Scientist: The target is a cold shock domain-containing protein from Bradyrhizobium.

Target sequence: MNGGKLRFYDETRGFGFIKCDDGTGDEFVHATAFQRSEIKPAIGLRLSFERAELPDGRTRAVKLRLEIA

Starting nanobody, numbered sequentially: QVQLVESGGGLVQAGGSLRLACIASGRTSSLFNMAWFRQAPGKEREFVAAIILIIGSTYYGESVKGRFTISRDNAKNTVYLQMNRLKPEDTAVYFCAADTKPGGYFTSESEADFWGQGTQVTVSS

Predicted structure:
Amino acid sequence: MNGGKLRFYDETRGFGFIKCDDGTGDEFVHATAFQRSEIKPAIGLRLSFERAELPDGRTRAVKLRLEIA
Amino acid sequence: QVQLVESGGGLVQAGGSLRLACIASGRTSSLFNMAWFRQAPGKEREFVAAIILIIGSTYYGESVKGRFTISRDNAKNTVYLQMNRLKPEDTAVYFCAADTKPGGYFTSESEADFWGQGTQVTVSS
Repeated sequence: MNGGKLRFYDETRGFGFIKCDDGTGDEFVHATAFQRSEIKPAIGLRLSFERAELPDGRTRAVKLRLEIA
Repeated sequence: QVQLVESGGGLVQAGGSLRLACIASGRTSSLFNMAWFRQAPGKEREFVAAIILIIGSTYYGESVKGRFTISRDNAKNTVYLQMNRLKPEDTAVYFCAADTKPGGYFTSESEADFWGQGTQVTVSS
């Protein structure tokens, strides 16, 4: 399970970036991942997530969960 | 319509440095990712470095990590590649590429919507 912090979100275009804890950089996340997980996007949220691989080889975050102890 | 123009290539001795620039013109507000690729004679084009323009996030190919730095100047619609500690194996035509689809790092040439014409970098011993 991957973890990170939402550091960018564009509500108009419906996407953001999670800065990954593992040092791999920023992971793309689409608004639908938040909708399906019933999480309201806000900069600073700590999230765990899975990576889904797209046909073009890029990944994106899916199956988001709030990182609450 | 977006046009990409590379500059800054040339001949340099091993151990030297060069700074490439890629200037975008046209409908540049549509650009999301930019990347540098390179192609040495007789070889396939290979990924060098990528930048996600909106957040400035960067990613590097393994052979250049620690030596090359990709950066942007949003006011000039320009992306740079600072190449340090150059080696003869860095000799290639360097291409700037861009795409318009929001997403992660753009590392595959098949994803490019626009290409520059390329600039030659030659590193001598």

Every structure and binding outcome here is computed, not measured.

What is the net effect of F32N+I54S+Y105E on binding?

Colleague: A large predicted loss, with no reliable pose. In the template, our best design so far, F32 in CDR1 rests on the target's F15 and F17, I54 in CDR2 on its F8, and Y105 in CDR3 hydrogen-bonds to its D26 backbone. Polar replacements may cover those aromatic rings poorly, but no single change can be blamed.

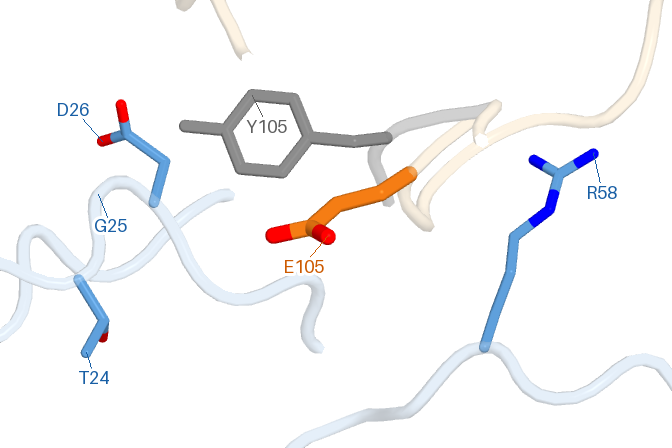
Y105E laid onto the template's pose near target T24, G25, D26 and R58, with the old side chain gray, the new orange and target residues blue. In every panel, a dashed line is a polar contact in that particular model; the text goes by what most predictions agree on, which may be fewer bonds.

Scientist: How would you classify G103D?

Colleague: Strongly affinity-reducing, by prediction. G103 in CDR3 only grazes the target's F17, F28 and R58. The aspartate mutant has no dependable pose, so contacts can't explain why.

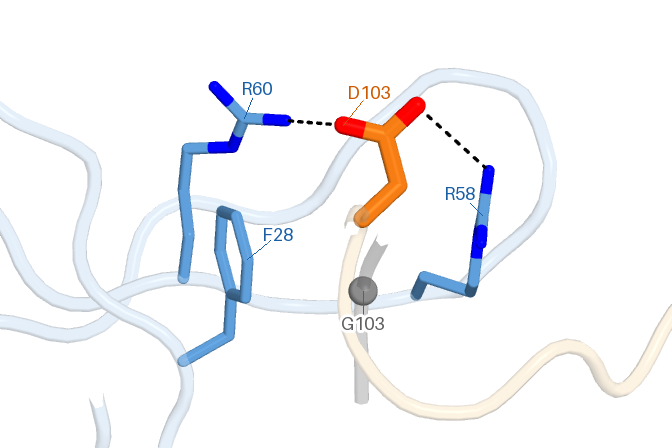
G103D with target F28, R58 and R60.

Scientist: What affinity change is expected for F32Q+T58A+E111Q?

Colleague: An increase, so this becomes the template. Q32 trades aromatic packing for a hydrogen bond to target R13. In CDR3, Q111 gives up a salt bridge to target R58 but still lies against it, and hydrogen-bonds to the target's D56 backbone. Removing the like charge beside D56 plausibly helps, though the changes share the credit. Binder F106 also settles against R58, while binder position 58 has no steady contact either way.

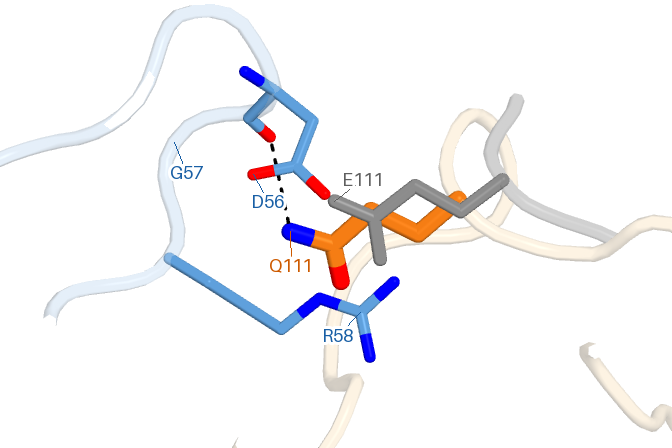
E111Q with target D56, G57 and R58.

Scientist: Should I worry about P102K+G103P+Q111G?

Colleague: Yes, binding is predicted to worsen sharply, and the pose becomes uncertain. These CDR3 changes remove P102's ring from the target's F15 and F28, stiffen the lightly touching position 103, and delete Q111's contacts with target D56 and R58. Any could be responsible.

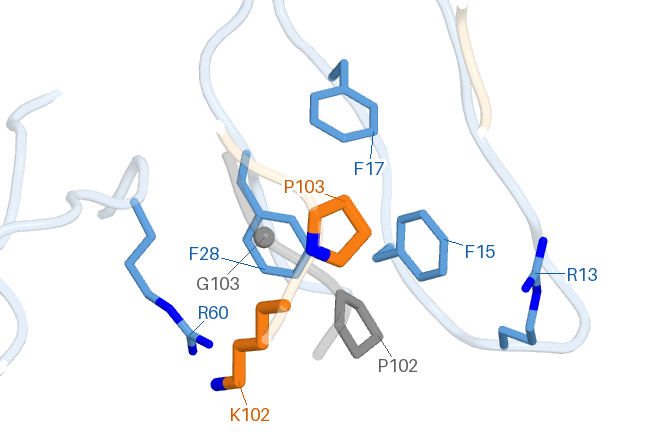
P102K and G103P with target R13, F15, F17, F28 and R60.

Scientist: How does D99L+K101D+P102M look?

Colleague: Very poor in the model, with no trustworthy pose. In CDR3, leucine cannot keep D99's salt bridge to target R58. K101, which only brushes that arginine, reverses charge, and P102's rigid ring on target F15 and F28 becomes a flexible chain. Their effects can't be separated.

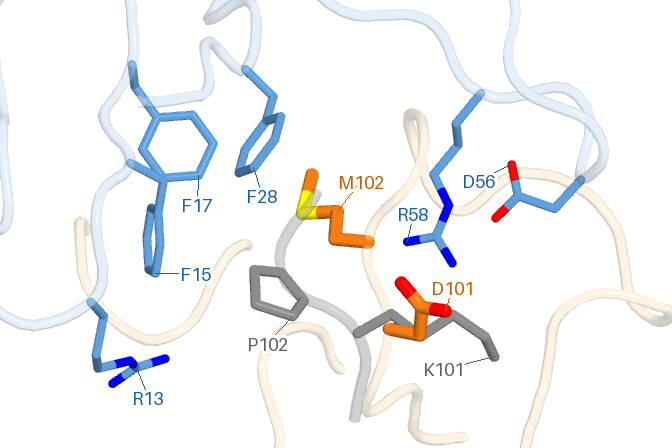
P102M and K101D laid onto the template's pose near target R13, F15, F17, F28, D56 and R58.

Scientist: Would Q32W tighten or loosen the grip?

Colleague: Neither, the prediction says, so Q32 stays. Tryptophan exchanges the hydrogen bond to target R13 for packing against target F15 and F28. Binder P102 loses F15, while binder Y59 gains target T24. The gains and losses seem to cancel.

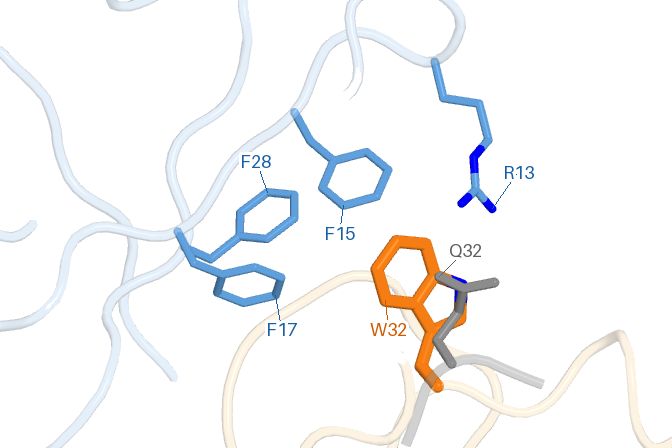
Q32W with target R13, F15, F17 and F28.

Scientist: What is the net effect of Q111W?

Colleague: A large predicted loss. Tryptophan lies against target D56 and R58 but lacks glutamine's backbone hydrogen bond. Elsewhere, binder Q32 loses target R13 and P102 loses F15, suggesting that the bulky ring disturbs how the binder sits.

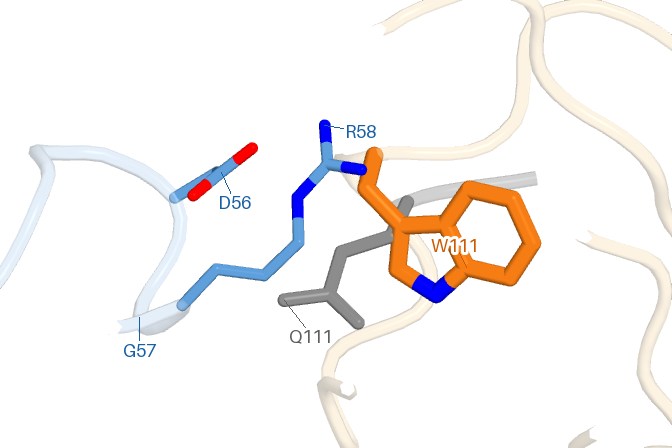
Q111W with target D56, G57 and R58.

Scientist: Where would you place S57Y+P102L+Y105F?

Colleague: It is predicted to reduce affinity heavily, and no clear pose emerges. S57 in CDR2 hydrogen-bonds to target D26, and tyrosine may be too large there. Y105, which lies on target G25 and bonds to the D26 backbone, loses its hydroxyl. P102's fit against target F15 and F28 is also altered, so the cause is unresolved.

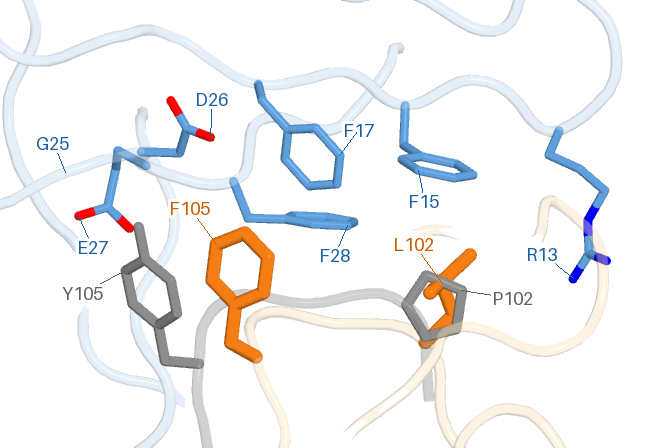
Y105F and P102L with target R13, F15, F17, G25, D26, E27 and F28.

Scientist: What change is expected from Q32F+G103S+S108R?

Colleague: None to speak of in predicted affinity, so the template stands. F32 returns to target F15 and F17, giving up R13. S103 adds packing and a hydrogen bond with target R58. Position 108 in CDR3, previously out of steady contact, now skims target E53, D56 and G57. New contacts need not add up to a gain.

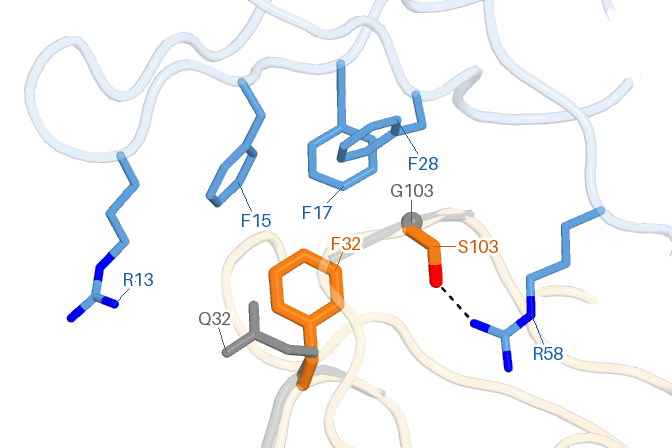
G103S and Q32F with target R13, F15, F17, F28 and R58.

Scientist: Might S57T+G103R+Y105Q hurt binding?

Colleague: Yes, it is predicted to be far worse. T57 keeps target D26 and adds a hydrogen bond to R7. R103 reaches target F28, L54 and R58 and forms a salt bridge with D56. Q105 bonds to the target's T24 backbone, while binder Y59 takes over tyrosine's old contacts with G25 and D26. Binder F106 leaves R58. That rearrangement may be costly, but the contacts identify no culprit.

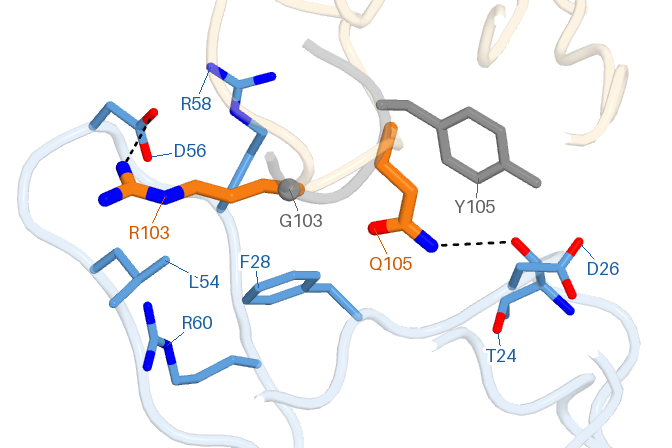
G103R and Y105Q with target T24, D26, F28, L54, D56, R58 and R60.

Scientist: How does Y59K+G103Q+Y105R fare?

Colleague: Predicted binding deteriorates badly. Position 59 in CDR2 loses its faint touch on target T24, and Q103 meets target L54. R105 keeps the bond to the target's D26 backbone but not the packing on G25. Binder Q111 gains a backbone hydrogen bond with target R58, while Q32 loses R13. Losing tyrosine's flat ring at 105 may contribute.

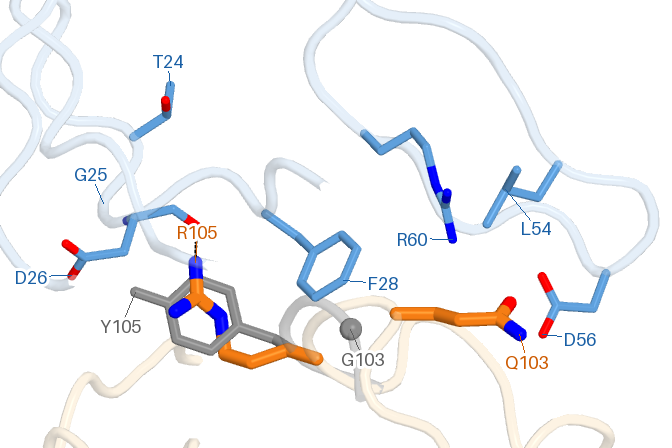
Y105R and G103Q with target T24, G25, D26, F28, L54, D56 and R60.

Scientist: Does Y59P+G104K+Q111E tighten or loosen the hold?

Colleague: It is expected to loosen it greatly, leaving no credible pose. G104 in CDR3 hydrogen-bonds through its backbone to target R58, and a lysine may not fit there. Proline could distort CDR2 near target T24, and E111 restores the negative charge beside target D56. None is tested alone.

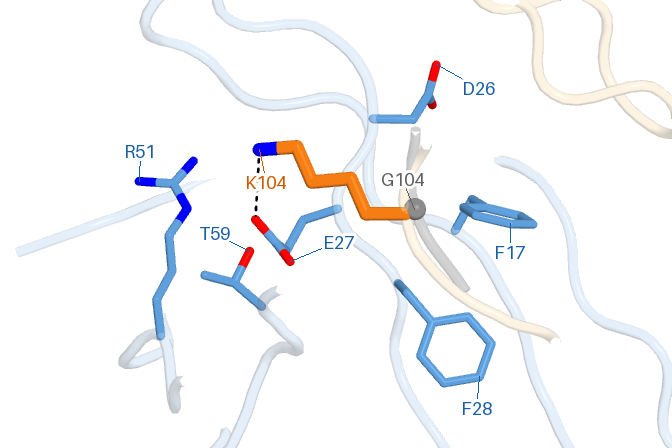
G104K with target F17, D26, E27, F28, R51 and T59.

Scientist: What is the net effect of S57N?

Colleague: A large predicted loss, without a convincing pose. Serine sits against target D26 and hydrogen-bonds to it. Asparagine can also donate hydrogen bonds, so I infer that size and geometry matter here beyond polarity.

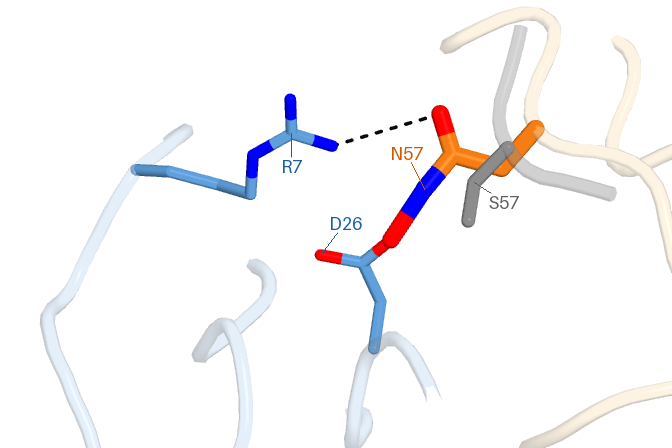
S57N with target R7 and D26.

Scientist: How would you classify G103R alone?

Colleague: Affinity-enhancing in the prediction, and it becomes the template. Where glycine hardly touched, arginine lies along target L54, D56 and R58 and forms a salt bridge with D56. That apparently outweighs the like charge of R58. It also suggests that S57T or Y105Q, or the combination, spoiled the earlier mutant containing it.

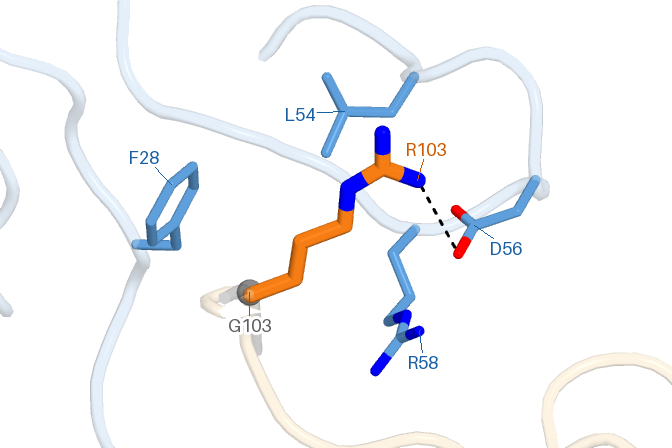
G103R with target F28, L54, D56 and R58.

Scientist: What should we expect of D99N?

Colleague: A steep drop in predicted affinity. Asparagine has a similar shape but no charge, so the salt bridge to target R58 fades to a glancing contact. Binder K101 is no longer close to R58, and R103 loses its packing against target D56. The charge probably holds this part of CDR3 in place.

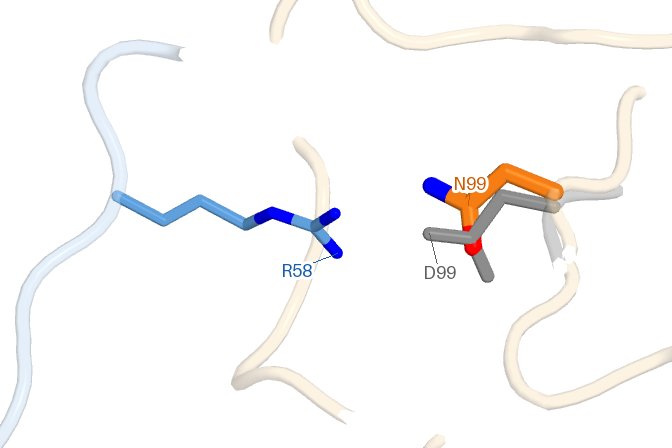
D99N with target R58.

Scientist: Is Y105H cause for concern?

Colleague: Yes, modelled binding is much worse. Histidine loses the hydrogen bond to the target's D26 backbone and only brushes R58, and binder S57 stops packing against D26. The shorter ring probably cannot match tyrosine's reach.

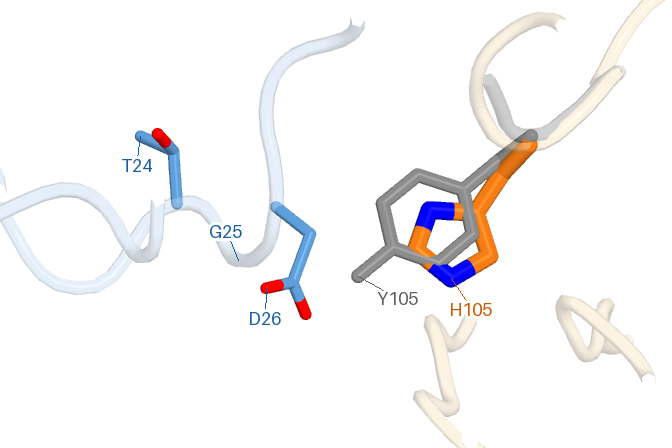
Y105H with target T24, G25 and D26.

Scientist: How does F106M look?

Colleague: Promising: predicted binding improves, making this the template. F106 in CDR3 rests against target R58, whereas methionine scarcely reaches it, and binder S57 loses packing against target D26. The contacts don't explain the gain.

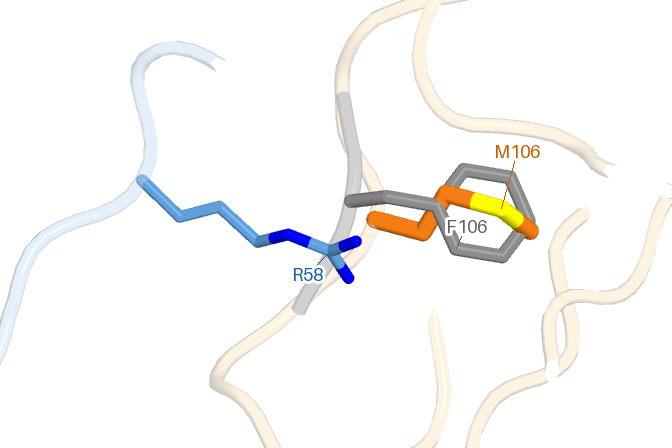
F106M with target R58.

Scientist: Would I54L+Y59D+R103D tighten or loosen the grip?

Colleague: Loosen it considerably, by prediction. The binder's new leucine keeps target F8 and adds F15, D59 loses the light touch on target T24, and P102 gains target F28. D103 still meets target L54 and R58, but its salt bridge is to R60 rather than D56. Since G103D also fares poorly, an acid near D56 is a plausible suspect.

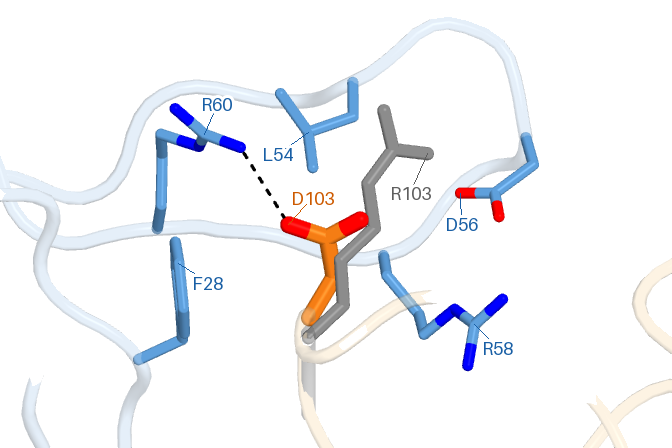
R103D with target F28, L54, D56, R58 and R60.

Scientist: What is the net effect of I52F?

Colleague: A large predicted loss. I52 in CDR2 sits on target F17, and phenylalanine keeps that contact while extending to target D26. A larger ring beside that acid may crowd the site, though no lost contact accounts for it.

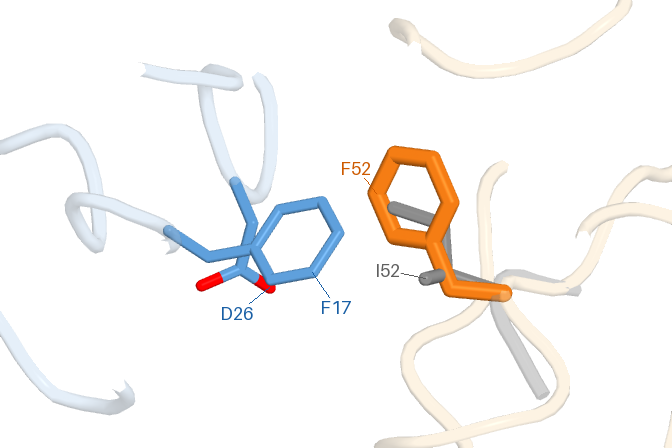
I52F with target F17 and D26.

Scientist: Which design comes out best overall?

Colleague: The one carrying F32Q+T58A+G103R+F106M+E111Q. It has a confidently modelled interface and is predicted to bind far better than the start.

Its sequence: QVQLVESGGGLVQAGGSLRLACIASGRTSSLQNMAWFRQAPGKEREFVAAIILIIGSAYYGESVKGRFTISRDNAKNTVYLQMNRLKPEDTAVYFCAADTKPRGYMTSESQADFWGQGTQVTVSS

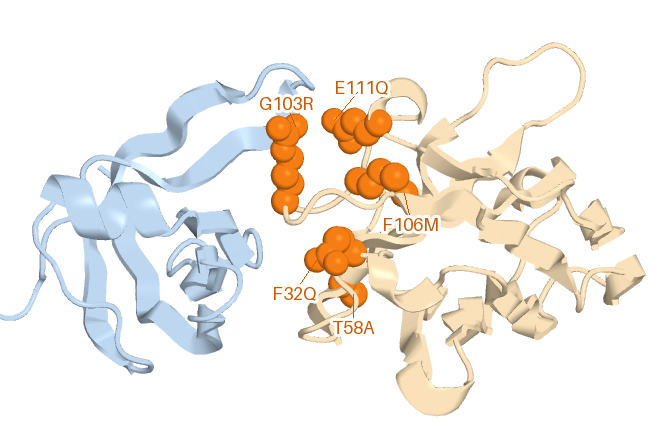
The final complex, with the target pale blue, the binder pale orange and side chains that differ from the start as orange spheres.

Scientist: So what does this target want from a binder?

Colleague: The predictions favor compact hydrophobic side chains over its exposed phenylalanines: binder I52, I54 and I55 across target F8 and F17, and P102 on F15. Of these, only I52 is changed alone. Around target D26, they favor a small hydrogen-bonding serine at binder position 57 and tyrosine at 105.

At the target's D56 and R58, they favor complementary charges, with binder D99 pairing with R58 and R103 with D56. G104 supplies a backbone hydrogen bond to R58, and neutral Q111 bonds to the D56 backbone. Methionine beats phenylalanine at 106 for unclear reasons, while position 32 appears to accept glutamine or an aromatic.

The predictions argue against neutralizing D99, placing an acid at 103, replacing Y105, enlarging positions 52 or 57, or putting a bulky ring at 111.